# Side-chain requirements of a nanobody against a bacterial PTS EIIA type-2 domain-containing protein

Target sequence: MKFREIFKSLKVVLDIEASSKDDAIRKLVDYLPVEKTKKELLYNAIMKRESLGSTGIGDGIAVPHARSLIPKDMCIVIGRLKNPIDFNSLDGKPVKLLFLIVAPPHDTKNRYLITLGKIAELSREISRDKRIFEVETEEEFVNELEKLLDKKS

Starting nanobody sequence: QVQLVESGGGSVQAGGSLRLSCAASGSISDLKSVGWYRQAPGKQRELVAAITGDGDTAYADFVKGRFTISRDNAKNTVYLQMNSLKPEDTAVYYCKAARPNRVNPNRLDNYWGQGTQVTVSS

Backbone model:
């Protein structure tokens, strides 16, 4: 599955100020393309999933996620924080980069699970490539992320 | 149960240095990470620096280059060396430890010290 299929509905936000897991997730939910009145429900769904175990997958990366009837299709918001925060990640490292993912319960092509798997695989490549943390614009961020996902571009 | 005791706080003039210590009641080699946080009046508590059991470090952008976190496993102590202090560094500094939960190792338990005051005058 190629970058454009995974990140069909993508918003990138750089240098977000957040002091906690809750604050970071709430700020990213605000960028989802859903009605404002539904954003609290999505926040609660994501935090409910987070309470079962941290989505901090290591090396400063987290993937807060949930299934919900609210989005029409899978949506991804990528947030790069200005300062790292405690996320209770399994490797004990604070988190600076979040991939927030919401998807409907019915996903006949398993896009949700495939996307989570690809982001986890990509996170190892991000840990080795410092440019994704140093780029100054959303366009540069997206271009660097695309290179990491697609070997031949 | 992990008890954390901070020390080394105090008053210093701008440009000065302080070294904070966080002594743990048990072996710090069992901890996933130890971090320093600070809370200034009217602000939320924020990460300053963290060190993992493997020795990897992370710093907030506002203190990078001036502060150094380190650990001494033999003394079960984590240090924060604070150089080139500024008045905006004035805060209560807290030590936090994270340890794998004994029932669910996919979760971390957090333990906090009571804090030490750092005051930087101009």
């Amino acid at each position: 599955m190629k970058f454009r299929e995974i990140f069909k509905s993508l918003k990138v936000v750089l240098d977000i100020e957040a002091s906690s897991k809750d604050d970071a997730i709430r700020k990213l939910v605000d960028y989802l393309p859903v009605e404002k009145t539904k954003k609290e429900l999505l926040y609660n769904a994501i935090m409910k999933r987070e309470s079962l175990g941290s989505t901090g997958i290591g090396d400063g990366i987290a993937v807060p996620h949930a299934r919900s009837l609210i989005p029409k299709d899978m949506c991804i918001v990528i947030g790069r924080l200005k300062n790292p925060i405690d996320f209770n990640s399994l490797d004990g490292k604070p988190v600076k980069l979040l991939f927030l993912i919401v998807a409907p319960p019915h996903d006949t092509k398993n896009r949700y699970l495939i996307t989570l798997g690809k982001i986890a695989e990509l996170s190892r490549e991000i840990s080795r490539d410092k440019r994704i943390f140093e780029v100054e614009t959303e366009e540069e961020f997206v271009n660097e992320l695309e290179k990491l996902l697609d070997k031949k571009s | 149960q992990v008890q954390l005791v901070e020390s080394g706080g105090g008053s210093v003039q701008a440009g000065g240095s302080l070294r904070l210590s966080c002594a743990a009641s048990g072996s710090i080699s069992d901890l996933k990470s130890v971090g320093w946080y600070r809370q200034a009046p009217g602000k939320q508590r924020e990460l300053v620096a963290a060190i993992t059991g493997d020795g990897d470090t992370a710093y907030a952008d506002f203190v990078k280059g001036r502060f150094t976190i380190s650990r001494d496993n033999a003394k079960n102590t984590v240090y924060l060396q604070m150089n080139s202090l500024k008045p905006e560094d004035t805060a209560v500094y807290y030590c936090k430890a994270a340890r794998p939960n004994r029932v669910n190792p996919n979760r971390l338990d957090n333990y906090w010290g009571q804090g030490t005051q750092v005051t930087v005058s101009s």

The site lies mainly on the target loop from N83 to P94. The nanobody's framework and CDR2 cover target P84, K93 and P94, CDR1 meets target G92, and CDR3 engages target D86 and N88. Numbering is sequential along each chain and follows no antibody scheme.

All structures and outcomes here are computed, and none comes from an experiment. Each candidate alters the nanobody and is compared with the baseline, the best design up to that point.

## Contacts along the target loop

The first candidate, A50I, enlarges a CDR2 alanine resting against target P94. Predicted affinity decreases. Isoleucine still meets the proline, and binder Y37 gains a hydrogen bond to target D86, so the contacts do not explain the decline.

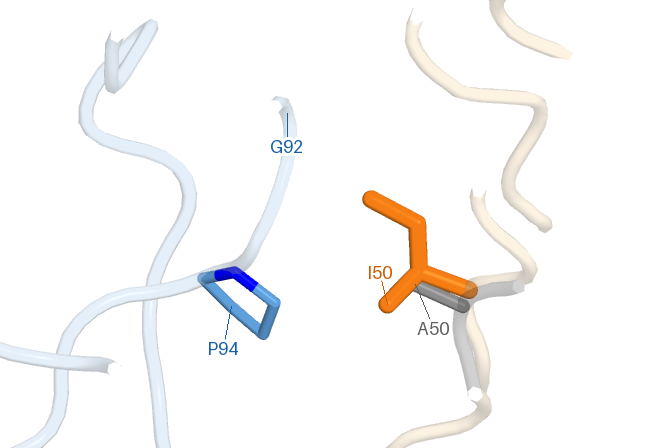
A50I beside target G92 and P94, with the old side chain gray, the new one orange and target residues blue. The close-ups each come from a single predicted structure, whose polar contacts are dashed; the text counts only contacts that most of the models share.

L108Y replaces a CDR3 leucine lying against target N88. It scores far below the baseline. No reliable pose emerges, perhaps because a rigid ring fits poorly against the loop.

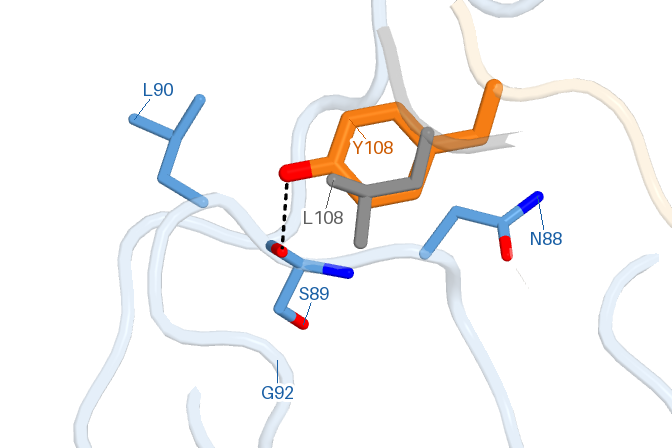
L108Y with target N88, S89, L90 and G92.

K96Y exchanges the binder lysine that forms a salt bridge with target D86. The predicted effect is strongly negative. The binding mode becomes uncertain, plausibly because tyrosine cannot balance the aspartate's charge.

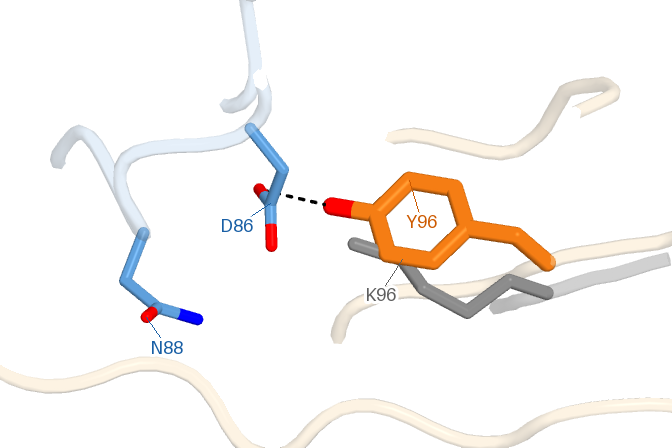
K96Y with target D86 and N88.

In CDR1, S33T adds a methyl group to a serine hydrogen-bonded to the backbone of target G92. It is expected to reduce affinity. The hydroxyl remains, but the pose is doubtful, suggesting little room for branching.

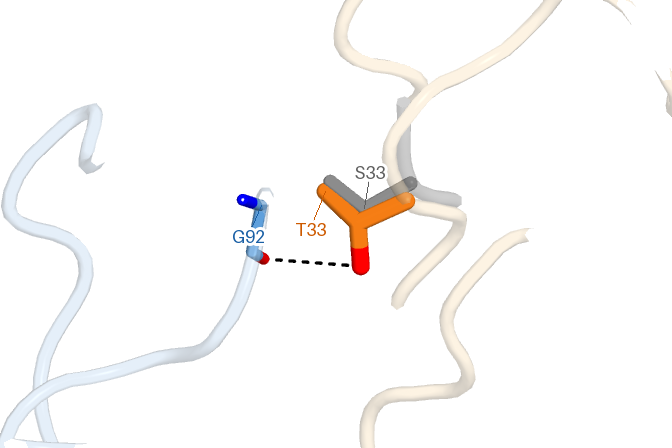
S33T beside target G92.

N110Y puts an aromatic ring where CDR3 hydrogen-bonds to target N88. Predicted affinity falls sharply. The nanobody cannot be placed reliably; tyrosine is probably too long to reproduce the bond.

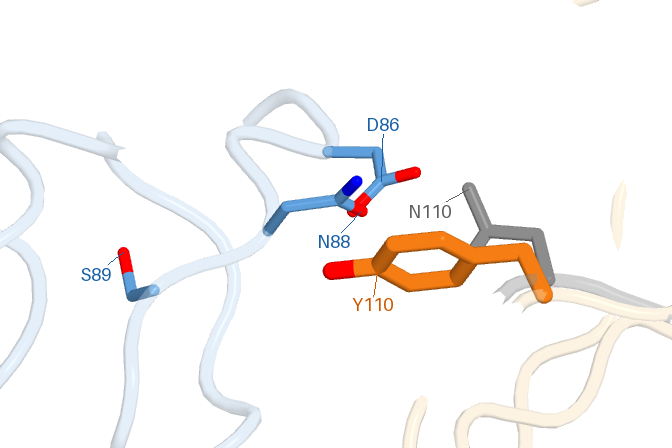
N110Y laid onto the baseline pose, with target D86, N88 and S89.

K32N shortens a CDR1 lysine that only grazes target L90, D91 and G92. It is predicted to impair binding severely. With the pose unresolved, losing a positive charge near target D91 is only a possible cause.

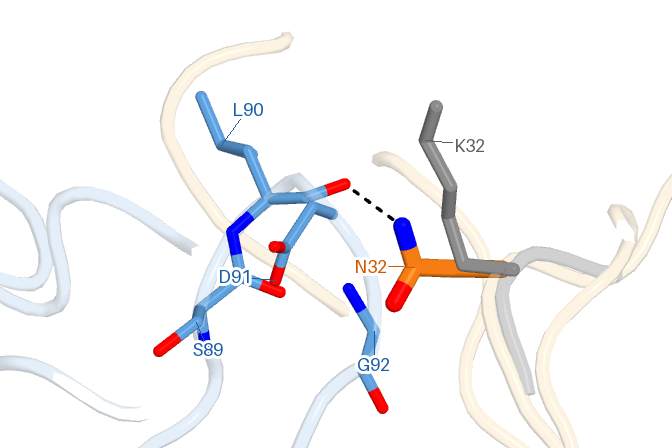
K32N with target S89, L90, D91 and G92.

## The CDRs around target N88 to G92

R107V+L108P replaces an arginine brushing target L90 and the leucine against target N88. The pair scores far below the baseline and yields no dependable pose. Proline may distort CDR3, but neither change is isolated.

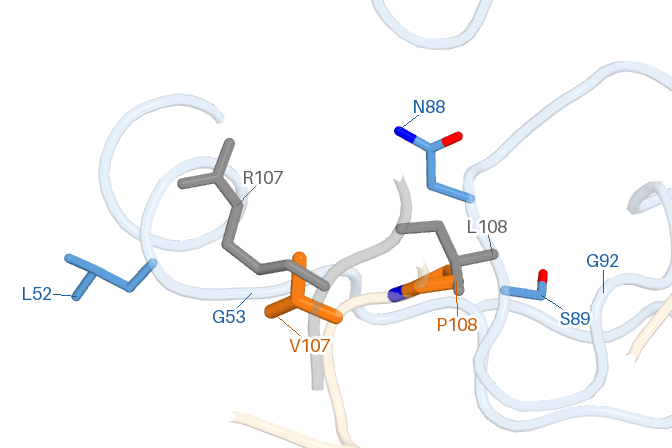
R107V+L108P with target L52, G53, N88, S89 and G92.

G53S+N106R alters a CDR2 glycine with no persistent target contact and a CDR3 asparagine at the fringe of target S54 and L90. Predicted affinity increases, and both changes enter the baseline. Binder S53 still lacks a stable partner and R106 only skims target L90, so the contacts identify neither a cause nor the responsible change.

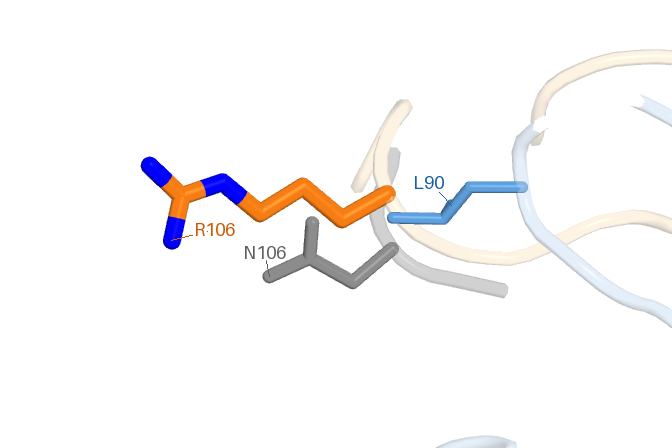
N106R near target L90.

S33G+R106K removes the hydroxyl bonded to target G92 and swaps the arginine near target L90 for lysine. The predicted effect is negative. Binder K106 keeps a marginal contact, but G33 loses the hydrogen bond, and K32 no longer rests on target D91 as it does in the baseline. A loosened CDR1 is a plausible cause, though either change could contribute.

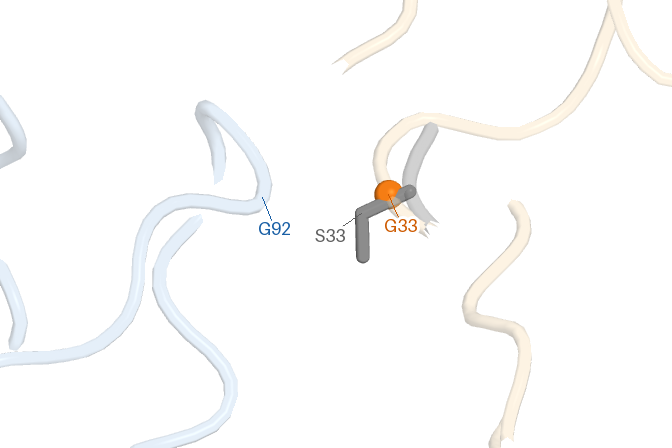
S33G beside target G92.

K32W+K96T replaces the binder lysines facing target D91 and D86, respectively. It is expected to reduce affinity greatly. The pose is uncertain, and the result fits the earlier losses at each lysine in suggesting that these aspartates favor positive partners.

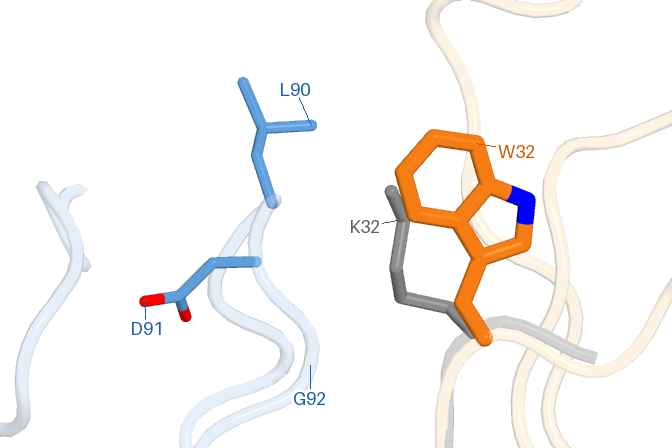
K32W laid onto the baseline pose, with target L90, D91 and G92.

L108M changes the leucine that lies against target N88 and now also hydrogen-bonds to it through the backbone. Predicted affinity is essentially unchanged, so leucine stays. Methionine touches target N88 and L90 without that bond, while binder K96 gains a hydrogen bond to target N88 and binder R107 meets target L52. These shifts may offset one another.

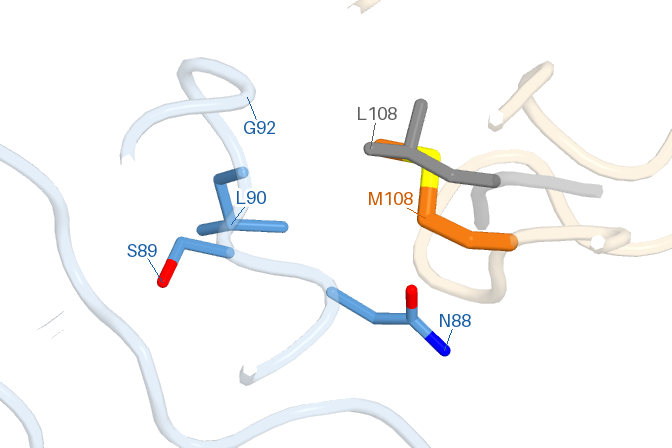
L108M with target N88, S89, L90 and G92.

S33D+N110Q alters the side chains hydrogen-bonded to target G92 and N88. It scores far below the baseline, with no trustworthy pose. Aspartate may be repelled by target D91 and glutamine may overreach, but their effects cannot be separated.

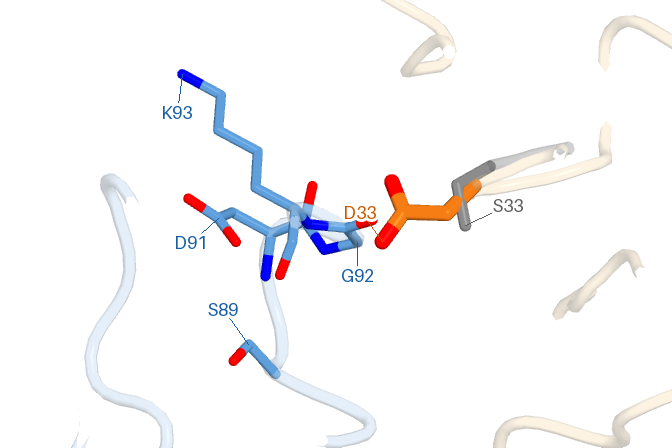
S33D laid onto the baseline pose, with target S89, D91, G92 and K93.

## The CDR2 flank and CDR3 rim

P105R replaces a CDR3 proline that has no lasting target contact. It is predicted to improve binding and is carried forward. The arginine only brushes target L90, but binder L108 now rests on that residue too, suggesting that CDR3 settles differently.

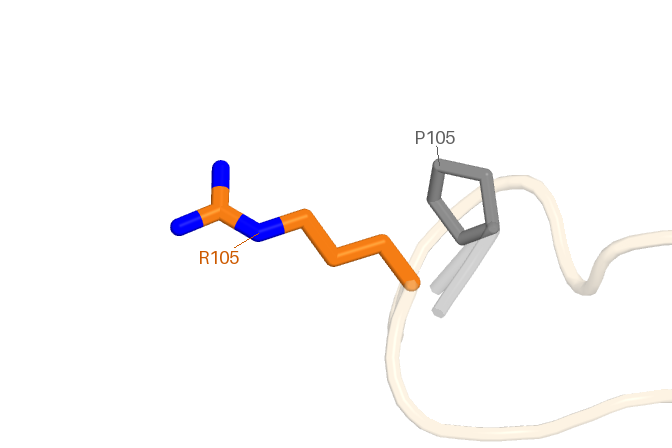
P105R, with no target residue close enough to be drawn.

T52G removes a CDR2 side chain lying against target K93. Predicted affinity decreases steeply. That contact disappears, as does the backbone hydrogen bond from binder L108 to target N88. A new salt bridge between binder D54 and target K93 apparently fails to compensate, perhaps because glycine loosens CDR2.

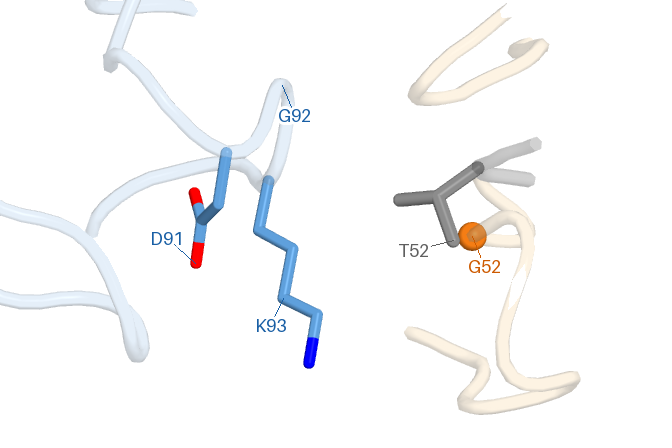
T52G with target D91, G92 and K93.

Y59I+R107I changes a CDR2 tyrosine grazing target P84 and the arginine now hydrogen-bonded to the backbone of target S51. The candidate scores below the baseline. Binder I59 has no stable contact, I107 only skims target L52 and L90, and binder F62 replaces A60 against target N83. The lost hydrogen bond may matter, although neither change is tested alone.

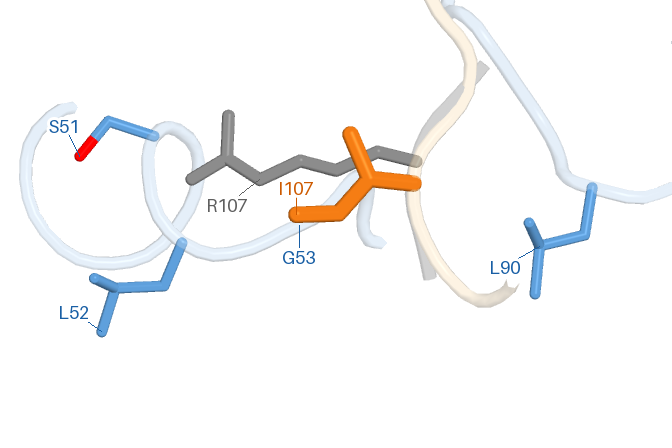
R107I with target S51, L52, G53 and L90.

N101S shortens a CDR3 asparagine with no consistent target partner. It is expected to enhance affinity and joins the baseline. Serine has no such partner either, leaving the gain unexplained by contacts.

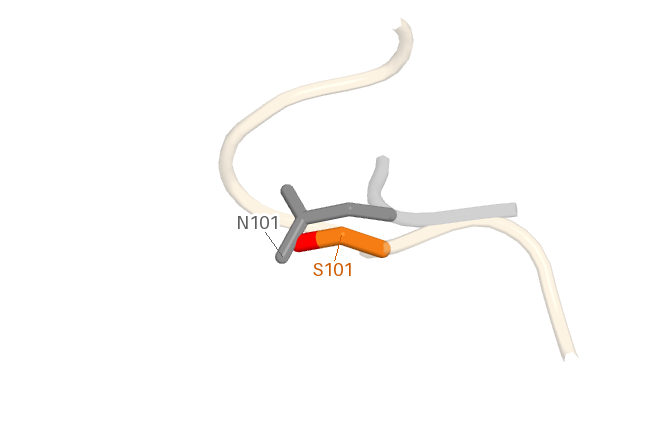
N101S, with no target residue close enough to be drawn.

S101N+R106N restores two starting residues, replacing that serine and the arginine skimming target L90. The predicted effect is negative, and the baseline stands. Contacts are essentially unaltered. Since asparagine at binder position 101 already scores below serine, the contribution of position 106 remains unclear.

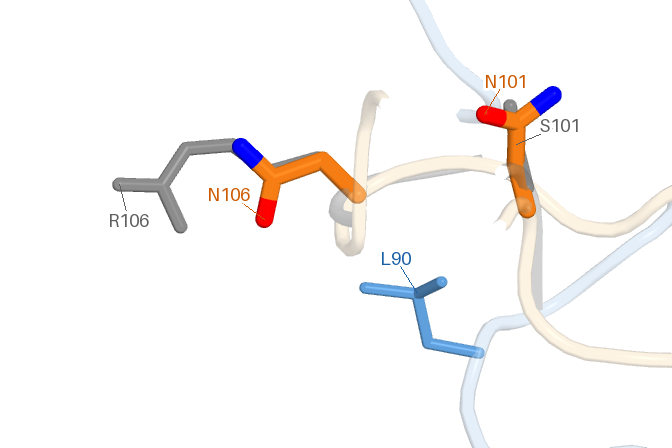
S101N+R106N with target L90.

## The resulting interface

The best design overall carries G53S+N101S+P105R+N106R: QVQLVESGGGSVQAGGSLRLSCAASGSISDLKSVGWYRQAPGKQRELVAAITSDGDTAYADFVKGRFTISRDNAKNTVYLQMNSLKPEDTAVYYCKAARPSRVNRRRLDNYWGQGTQVTVSS

It scores far above the starting nanobody, and its interface is modelled with confidence.

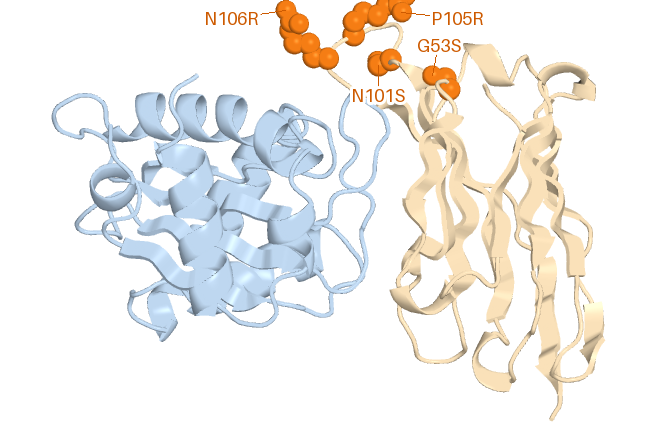
The final complex, with the target pale blue, the binder pale orange and side chains differing from the start as orange spheres.

The predictions favor keeping the polar contacts along the target loop. On the binder, these call for positive charges at K32 and K96, facing target D91 and D86, a small hydroxyl at S33 for target G92, and a short amide at N110 for target N88. Binder position 108 suits a flexible hydrophobic residue, leucine or methionine. Alanine is preferred to isoleucine at binder position 50, and threonine to glycine at 52, although T52 is not a steady contact in the final model.

Other binder contacts persist untested: L47 and A58 cover target P94, Y37 meets target D86, and D56 and D61 form salt bridges with target K93 and K82.

The predicted gains all come from positions with little or no direct contact, where the best binder has serines at 53 and 101 and arginines at 105 and 106. The predictions therefore favor varying this periphery while avoiding aromatic rings at binder positions 96, 108 and 110, the loss of either lysine, and the replacement of S33.